Design review of a minibinder against a Ysc84 actin-binding domain-containing protein

The target is a Ysc84 actin-binding domain-containing protein from Hyphomicrobiales, and the sequence used here may be a single domain of it. Its binding site is a largely hydrophobic surface of strands, bordered by loops.

Target sequence: MAGPPREDRTFFRSVEGEWAGAGEIVAGKYKGTKFNCKLSGAESDGKNVMAIGGTCRVGIFSQKMEAKIHWAEGGYRGAFLDGALGKGLDVVGGNIGGGRAIFSLKRNDLNGAMLARMTAHDKMNITISVRVGEGMVPVIGLGLTRVDAVATSSIR

The starting design is a helical minibinder of 68 residues: NEFERVLKEYSKDDQKAILKNIKKALKALKKDPSEKTKKQVAVFVFWQYLPFNPKVLVLFSPVLKLLN

Predicted structure:
């Protein structure tokens, strides 16, 4: 059976639940511009080893965000930002350990990475980077705090 | 033209969403071309751009011109 490493499951379980926090553009002309996100992490559903999704907002604009990761052919695969223009980015690999997950992202000629770090039991940082030349340049940072269980039950 | 050619590569549902997003961004900038609004629109475009697809640059070029 070609499943993911068992120790990676600890990270996937740590993502489960409700998260909220600020994101920031960290490169380019509009560096420093902030936005807010509310995201839900979900337990594995048999097809995915991890799923996280929700909505980010800035002023009158909002964007649905989603990432679904599965294990196939000895590696992590999936889609990031599926449901946006262009169907999002492909997850073409990943490595998990020590409260960190790094996923390789690809679409067309673009190569990038998403780094997720548990900085505390209730804190998760996400950095999205893109390849520019031979370097990786951070472009988005998210600082998420876990929302308690009462907030996860408010559905209208 | 290039806009129409690129747009037609998407499904009908996606085409509708793309046009709606472009119109919303243009309307916001025409109503209030302040730096605050430009920053908000830039983030919105950046989210569409997160796939980093050159086709998104073509589709959003009218919005990008107003941000400069």
């Amino acid at each position: 059976m070609a499943g993911p490493p068992r120790e990676d499951r600890t990270f996937f379980r740590s993502v489960e639940g409700e998260w909220a926090g600020a994101g920031e553009i960290v490169a380019g002309k509009y560096k420093g511009t902030k936005f807010n996100c509310k995201l839900s992490g979900a337990e594995s559903d048999g097809k995915n080893v991890m799923a996280i999704g929700g909505t980010c907002r800035v002023g009158i604009f909002s964007q649905k965000m989603e990432a679904k990761i599965h294990w196939a052919e000895g590696g992590y695969r999936g889609a990031f930002l599926d449901g946006a223009l262009g169907k999002g980015l492909d997850v073409v690999g990943g490595n998990i350990g020590g409260g960190r997950a790094i996923f390789s992202l690809k679409r067309n000629d673009l190569n990038g990475a998403m780094l997720a770090r548990m900085t505390a039991h209730d804190k998760m940082n996400i950095t999205i980077s893109v390849r520019v030349g031979e370097g990786m340049v951070p472009v988005i940072g998210l600082g998420l705090t876990r929302v308690d269980a009462v907030a996860t039950s408010s559905i209208r | 033209n290039e806009f129409e050619r690129v747009l037609k590569e998407y499904s009908k549902d996606d085409q509708k969403a793309i046009l709606k997003n472009i119109k919303k961004a243009l309307k916001a900038l025409k109503k209030d071309p302040s730096e605050k609004t430009k920053k908000q629109v830039a983030v919105f475009v950046f989210w569409q751009y997160l796939p980093f697809n050159p086709k998104v640059l073509v589709l959003f070029s009218p919005v990008l011109k107003l941000l400069n």

The target's strands present I25, F35, V58, F61, M65 and I140, along with the polar Q63. Its loops contribute K29, Y30 and much of the stretch from L81 to L89. The binder lays helix 3 across this surface, with helices 2 and 4 adding further contacts. All structures and binding effects described here are predicted by computation, and none has been measured. Each mutant is built on and compared with the reference, the best design up to that point, which is initially the starting design.

1. Q40M is predicted to be tolerated, with no gain, so the reference stays. In helix 3, glutamine and methionine both lie against target V58 and F61, and binder K38 picks up a contact with target Y30. The glutamine's carbon stem may already supply what this hydrophobic patch can use.

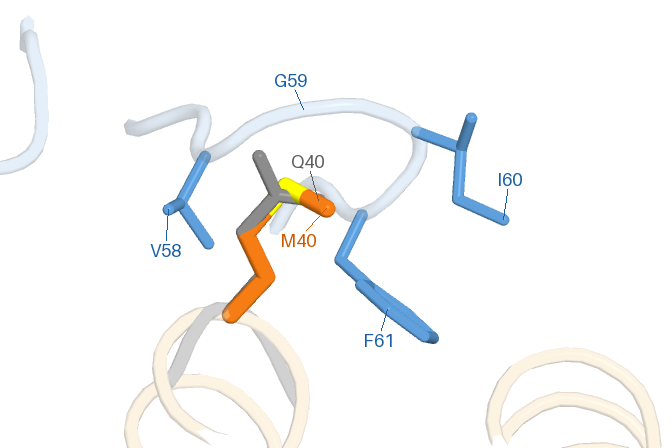
Q40M beside target V58, G59, I60 and F61, with the old side chain in gray, the new one in orange and target residues in blue. These views use one predicted model apiece and draw its polar contacts as dashes; only those that persist from model to model count as bonds in the text.

2. Q40I with L67M ranks worse and is dropped. Binder I40 keeps the contacts with target V58 and F61 and adds G59. In helix 4, the backbone of L67 hydrogen-bonds to target K29 and Y30, whereas M67 only rests against Y30. Losing those bonds may be the cost, as may placing a β-branched residue in helix 3, but the pair cannot separate the two.

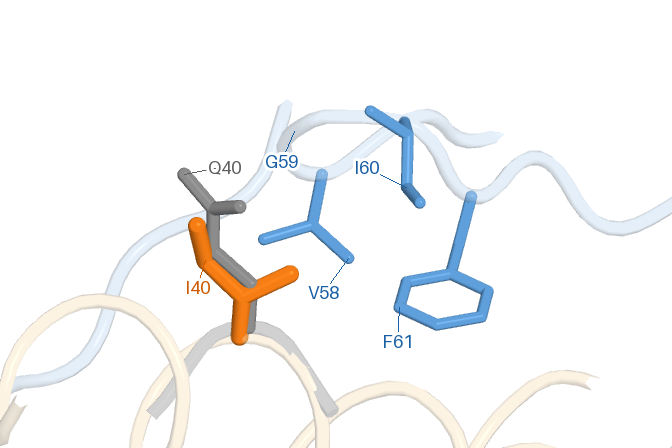
Q40I with target V58, G59, I60 and F61.

3. Q40F with W47F is far inferior by the score. In the reference, binder Q40 meets target V58 and F61, while W47 fills a broad site formed by target F35, C56, R57, V58, S62, Q63 and M65. The mutant cannot be placed reliably on the target, so its contacts are unknown. A smaller ring could underfill the tryptophan's site, and phenylalanine at 40 could crowd its neighbors.

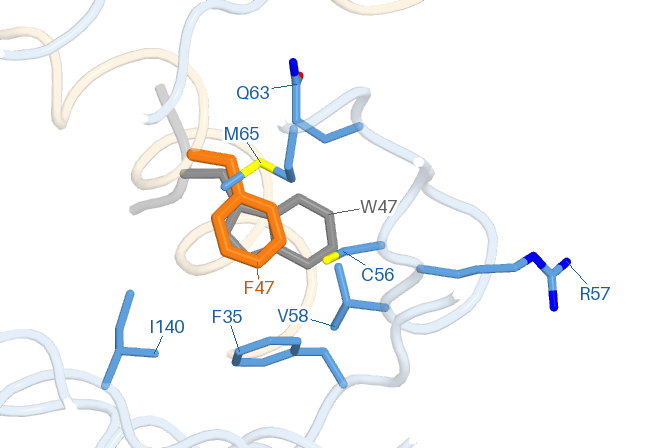
W47F among target F35, C56, R57, V58, Q63, M65 and I140.

4. Y10F leaves the ranking about the same and is not kept. Neither residue makes lasting contact with the target from this binder loop, which probably explains why the hydroxyl is dispensable.

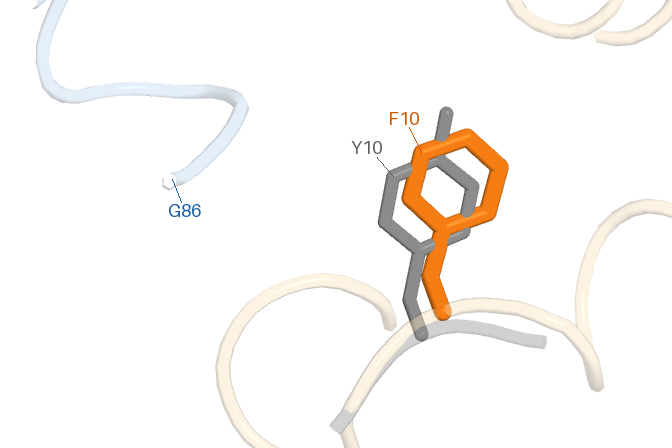
Y10F, shown with target G86.

5. D13E with D14Q is predicted to be advantageous, and this mutant becomes the reference. Both sit in helix 2. Position 13 has no persistent target contact before or after, while at 14 a faint touch on target K87 extends to L85 and G86. Elsewhere, binder P51 gains backbone hydrogen bonds with target K87 and G88, and binder Y49 replaces F52 against target L110. Binder I18 loses target L85, and binder L50 loses target I140. Glutamate and glutamine generally suit helices better than aspartate and may help the binder settle against this loop, though neither can be credited alone.

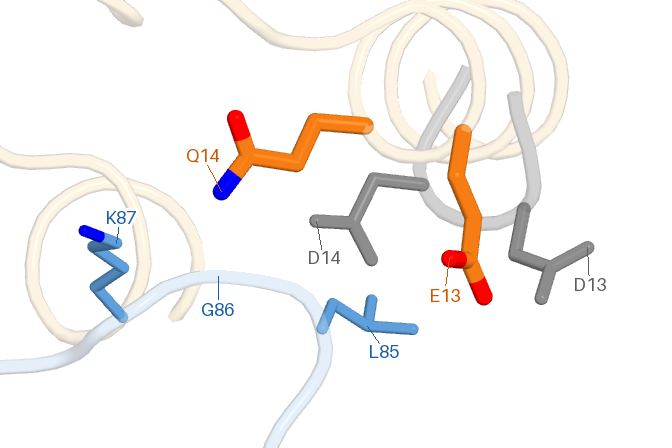
D13E and D14Q, shown with target L85, G86 and K87.

6. A25W is predicted to be severely damaging. Binder A25, in helix 2, only grazes target F61, and with tryptophan there the model finds no trustworthy arrangement of the complex. The likely reading is that the position lacks room for a large ring.

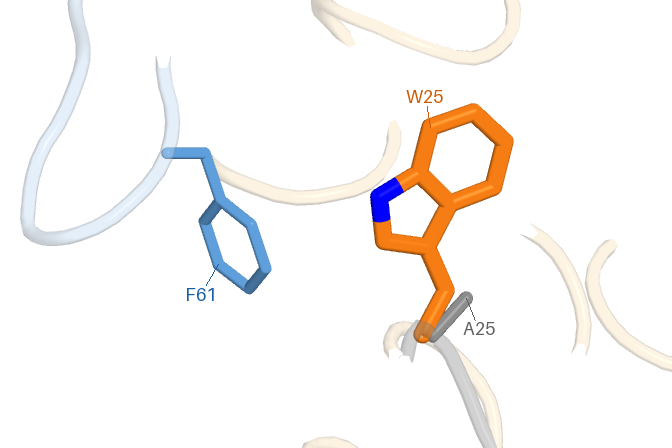
A25W beside target F61.

7. E35M scores level with the reference and is not adopted. The glutamate, in helix 3, has no stable target contact, and methionine just brushes target Y30. So marginal a contact apparently adds little.

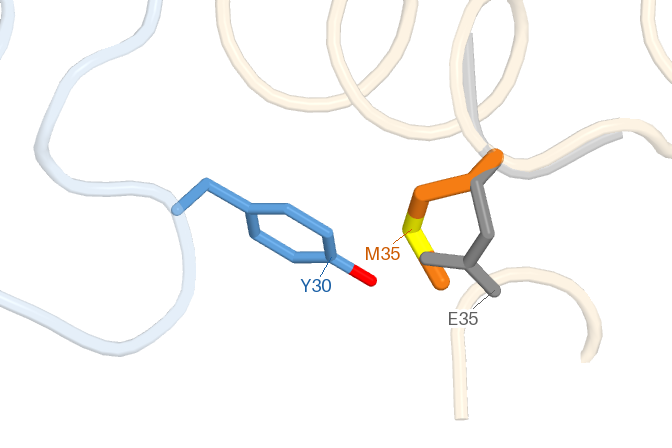
E35M near target Y30.

8. F46V is superior by the score and is carried forward. From helix 3, phenylalanine contacts target I25, V139 and I140, and valine retains I25 and I140. Binder E35 now hydrogen-bonds to target Y30, binder K38 leans on the same ring, and binder W47 reaches target F61. Meanwhile, binder Y49 loses target L110, and binder P51 loses its backbone bonds to target K87 and G88. The smaller hydrophobic side chain may let the helix seat more comfortably on the strands.

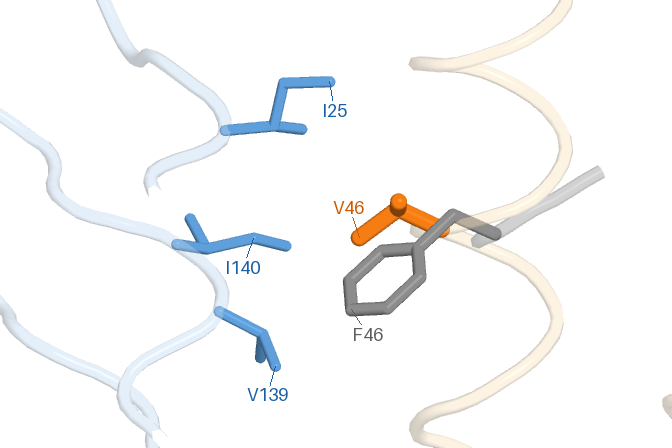
F46V against target I25, V139 and I140.

9. P51R ranks better and joins the reference. The proline, late in helix 3, rests against target D82, whereas arginine makes only glancing contacts with target Q63, L81, D82 and L85 through G88. These contacts do not explain the gain. One possibility is that removing proline frees the backbone and restores its amide hydrogen.

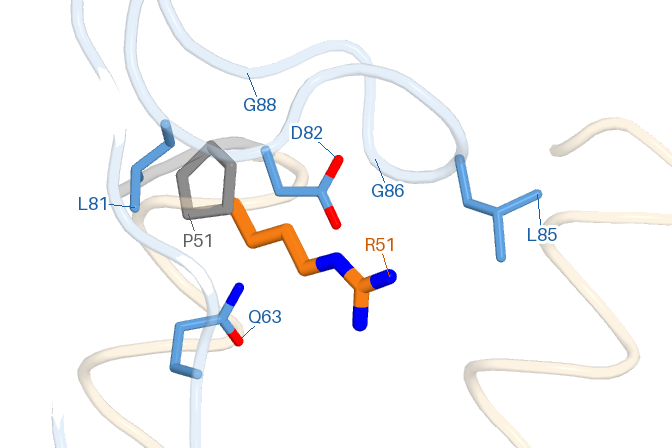
P51R with target Q63, L81, D82, L85, G86 and G88.

10. W47Y is inferior by the score, so tryptophan stays. Binder W47 spans target F35, C56, R57, V58, F61, S62, Q63 and M65, but tyrosine holds only F35 and Q63. This substitution isolates the position and suggests that the site needs the breadth of the indole ring, in keeping with the result for the mutant containing W47F.

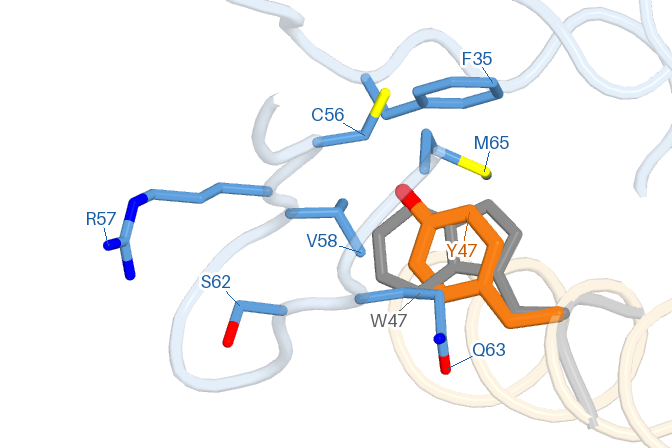
W47Y among target F35, C56, R57, V58, S62, Q63 and M65.

11. F44M with N53H is predicted to be tolerated, leaving the reference unchanged. Methionine in helix 3 preserves the contact with target F61. In the following binder loop, histidine firms up a slight contact with target N108 and hydrogen-bonds to target D109, while binder R51 settles against target Q63. The added contacts bring no net benefit, perhaps because polar groups there are equally well served by water.

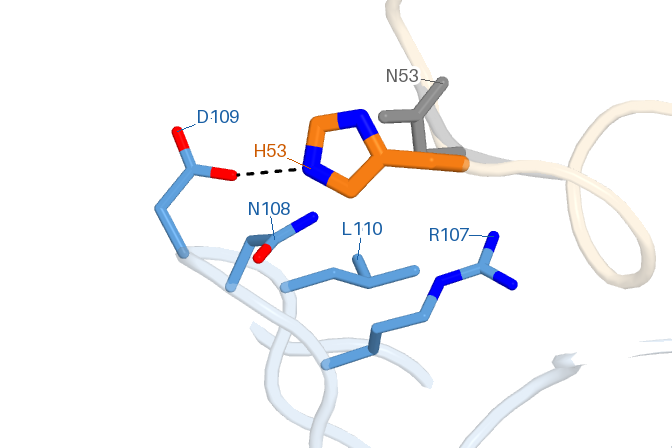
N53H beside target R107, N108, D109 and L110.

12. K38M with R51N ranks about the same and is set aside. Binder M38 lies against target Y30 as lysine does, although binder E35 loses its hydrogen bond to that tyrosine. Binder N51 trades arginine's light touches for a contact with target G86 and a backbone hydrogen bond with target G88. Neither position appears to require a positive charge.

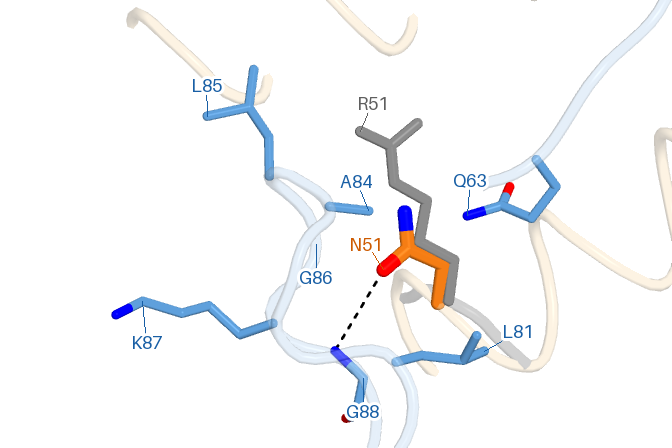
R51N with target Q63, L81 and A84 through G88.

13. E35L with L50P ranks far worse. Leucine at 35 gives up the hydrogen bond to target Y30. Binder L50 nestles against target I128 and I140, whereas proline merely skims target L110. The binder shifts, separating its K38 from target Y30, its V43 from target F35 and its V46 from target I25. Proline is the likelier cause, since it removes a hydrophobic anchor and can distort helix 3, and mutant 12 loses the E35 bond without a net penalty. Neither substitution is tested alone, however.

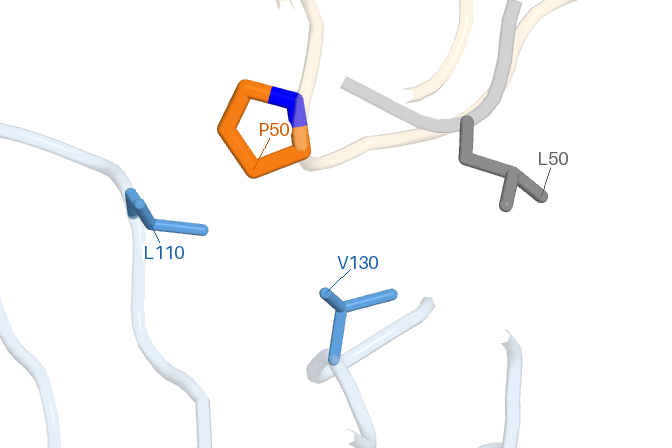
L50P with target L110 and V130, the old binder superimposed on the new pose.

14. F44Y with R51S is neutral by the score and is not retained. Binder Y44 still meets target F61. Serine replaces arginine's loose contacts with a backbone hydrogen bond to target G88, and binder F52 gains target L85. Designs with arginine, asparagine or serine at 51 rank alike, which supports the idea that the benefit of P51R comes from losing proline.

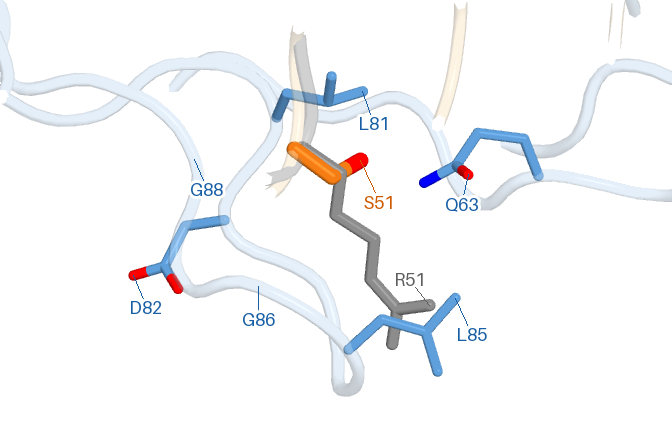
R51S with target Q63, L81, D82, L85, G86 and G88.

15. Q14E with N21A makes no appreciable difference to the ranking, and the reference holds. Binder position 14 exchanges its contact with target L85 for a salt bridge to target R107. Position 21, also in helix 2, has no consistent target contact in either form. The salt bridge may only repay the lost contact and the cost of drawing charges out of water.

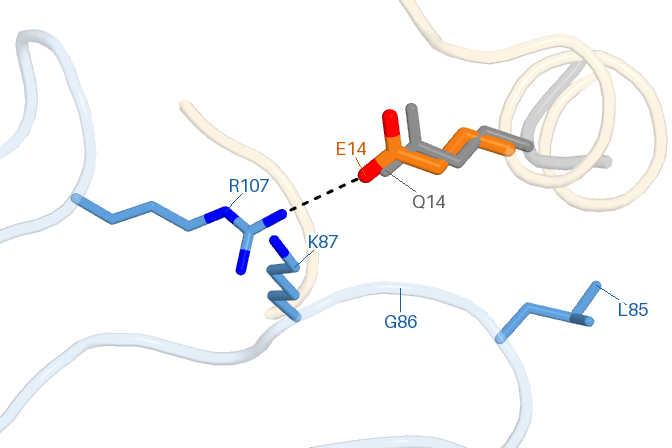
Q14E with target L85, G86, K87 and R107.

16. A42I with F52I is predicted to be damaging and is discarded. Both lie in helix 3. Position 42 stays against target Y30, while 52 moves from the fringe of target G86 and K87 onto L85. Binder R51 gains contacts with target Q63 and L85, including a hydrogen bond to Q63. However, binder E13 loses target L85, binder K38 loses target Y30, and binder L67 loses its backbone bond to target K29. A branched side chain at 42 may disturb the fit around target Y30, but F52I could also be responsible.

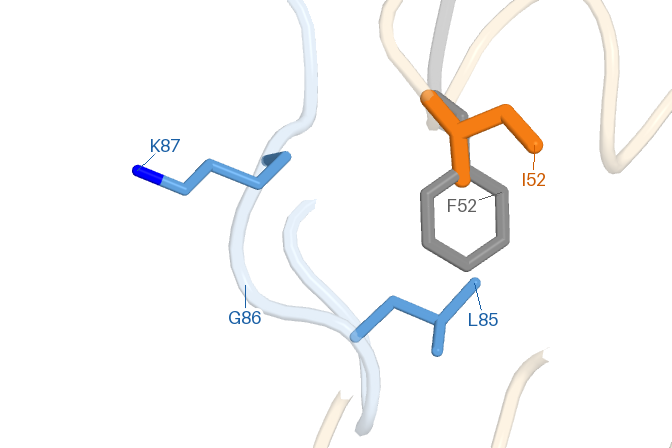
F52I beside target L85, G86 and K87.

17. Q14E alone ranks on a par with the reference, so glutamine remains. The side chain again leaves target L85, this time lying against target K87 without the salt bridge to R107. That bridge therefore looks like an unreliable feature to design around.

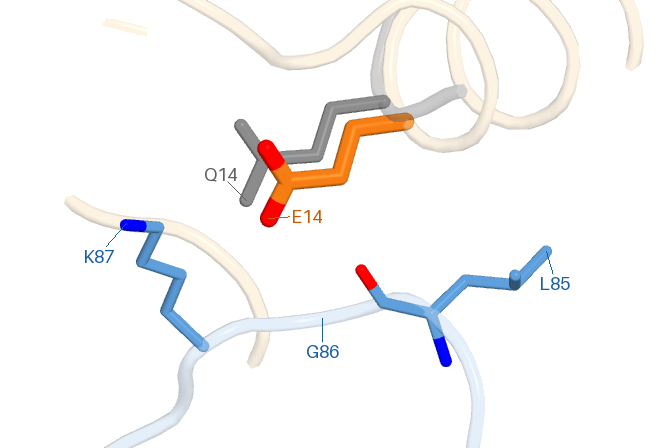
Q14E with target L85, G86 and K87.

18. A42M is predicted to be tolerated but does not displace the reference. Methionine keeps alanine's contact with target Y30 and extends to target I25. Position 42 can evidently accommodate a longer, flexible side chain, so the penalty in mutant 16 more plausibly reflects branching or F52I than size alone.

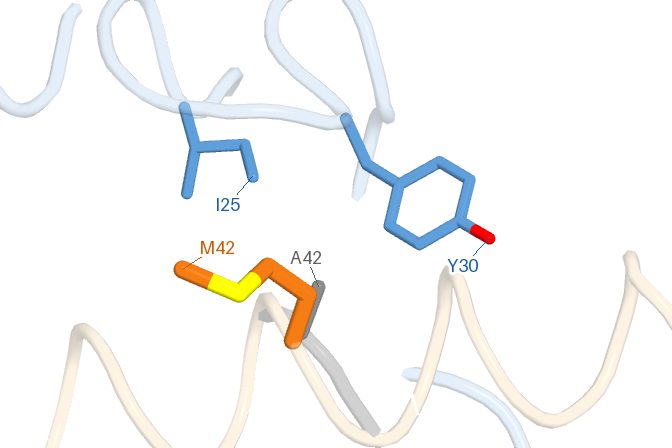
A42M against target I25 and Y30.

The best design overall is mutant 9, which carries D13E, D14Q, F46V and P51R. It ranks far better than the starting design, and its interface is predicted with confidence.

Final sequence: NEFERVLKEYSKEQQKAILKNIKKALKALKKDPSEKTKKQVAVFVVWQYLRFNPKVLVLFSPVLKLLN

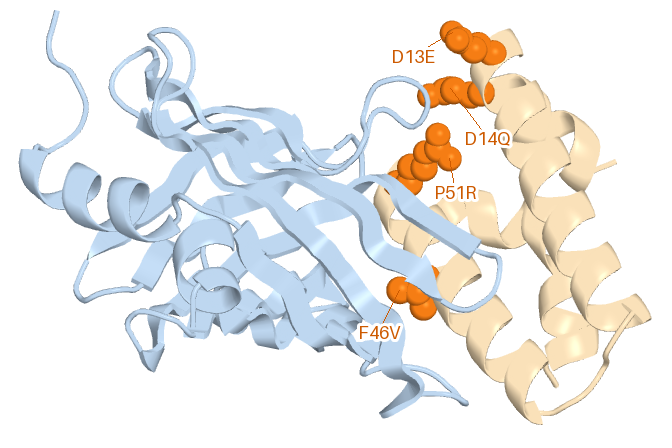
The final complex, with the target in pale blue, the binder in pale orange and the side chains that differ from the start as orange spheres.

The predictions favor a binder that lays an intact helix along the target's hydrophobic strands, centered on a tryptophan at 47 that reaches target F35, V58, M65 and their neighbors. Around it, binder V43 covers target I25, T33, F35 and V58, and binder L50 meets target I128 and I140. At 46, facing target I25 and I140, compact valine is preferred to phenylalanine. Binder K24, Q40, V41 and F44 surround target F61, and position 44 appears to accept methionine or tyrosine too.

The modelled hydrogen bonds worth preserving run from binder K24 to the backbone of target I60, from binder Q48 to target Q63, and from the backbone of binder L67 to target K29 and Y30. Near the target's L85 loop, the predictions prefer the binder pair E13 and Q14 to aspartates, and a polar residue to proline at 51. They argue against a smaller ring at 47, tryptophan at 25 and probably proline at 50, as well as the combinations Q40I with L67M and A42I with F52I. Extra contacts at the rim often leave the ranking unchanged, so the fit of the central helix deserves attention first.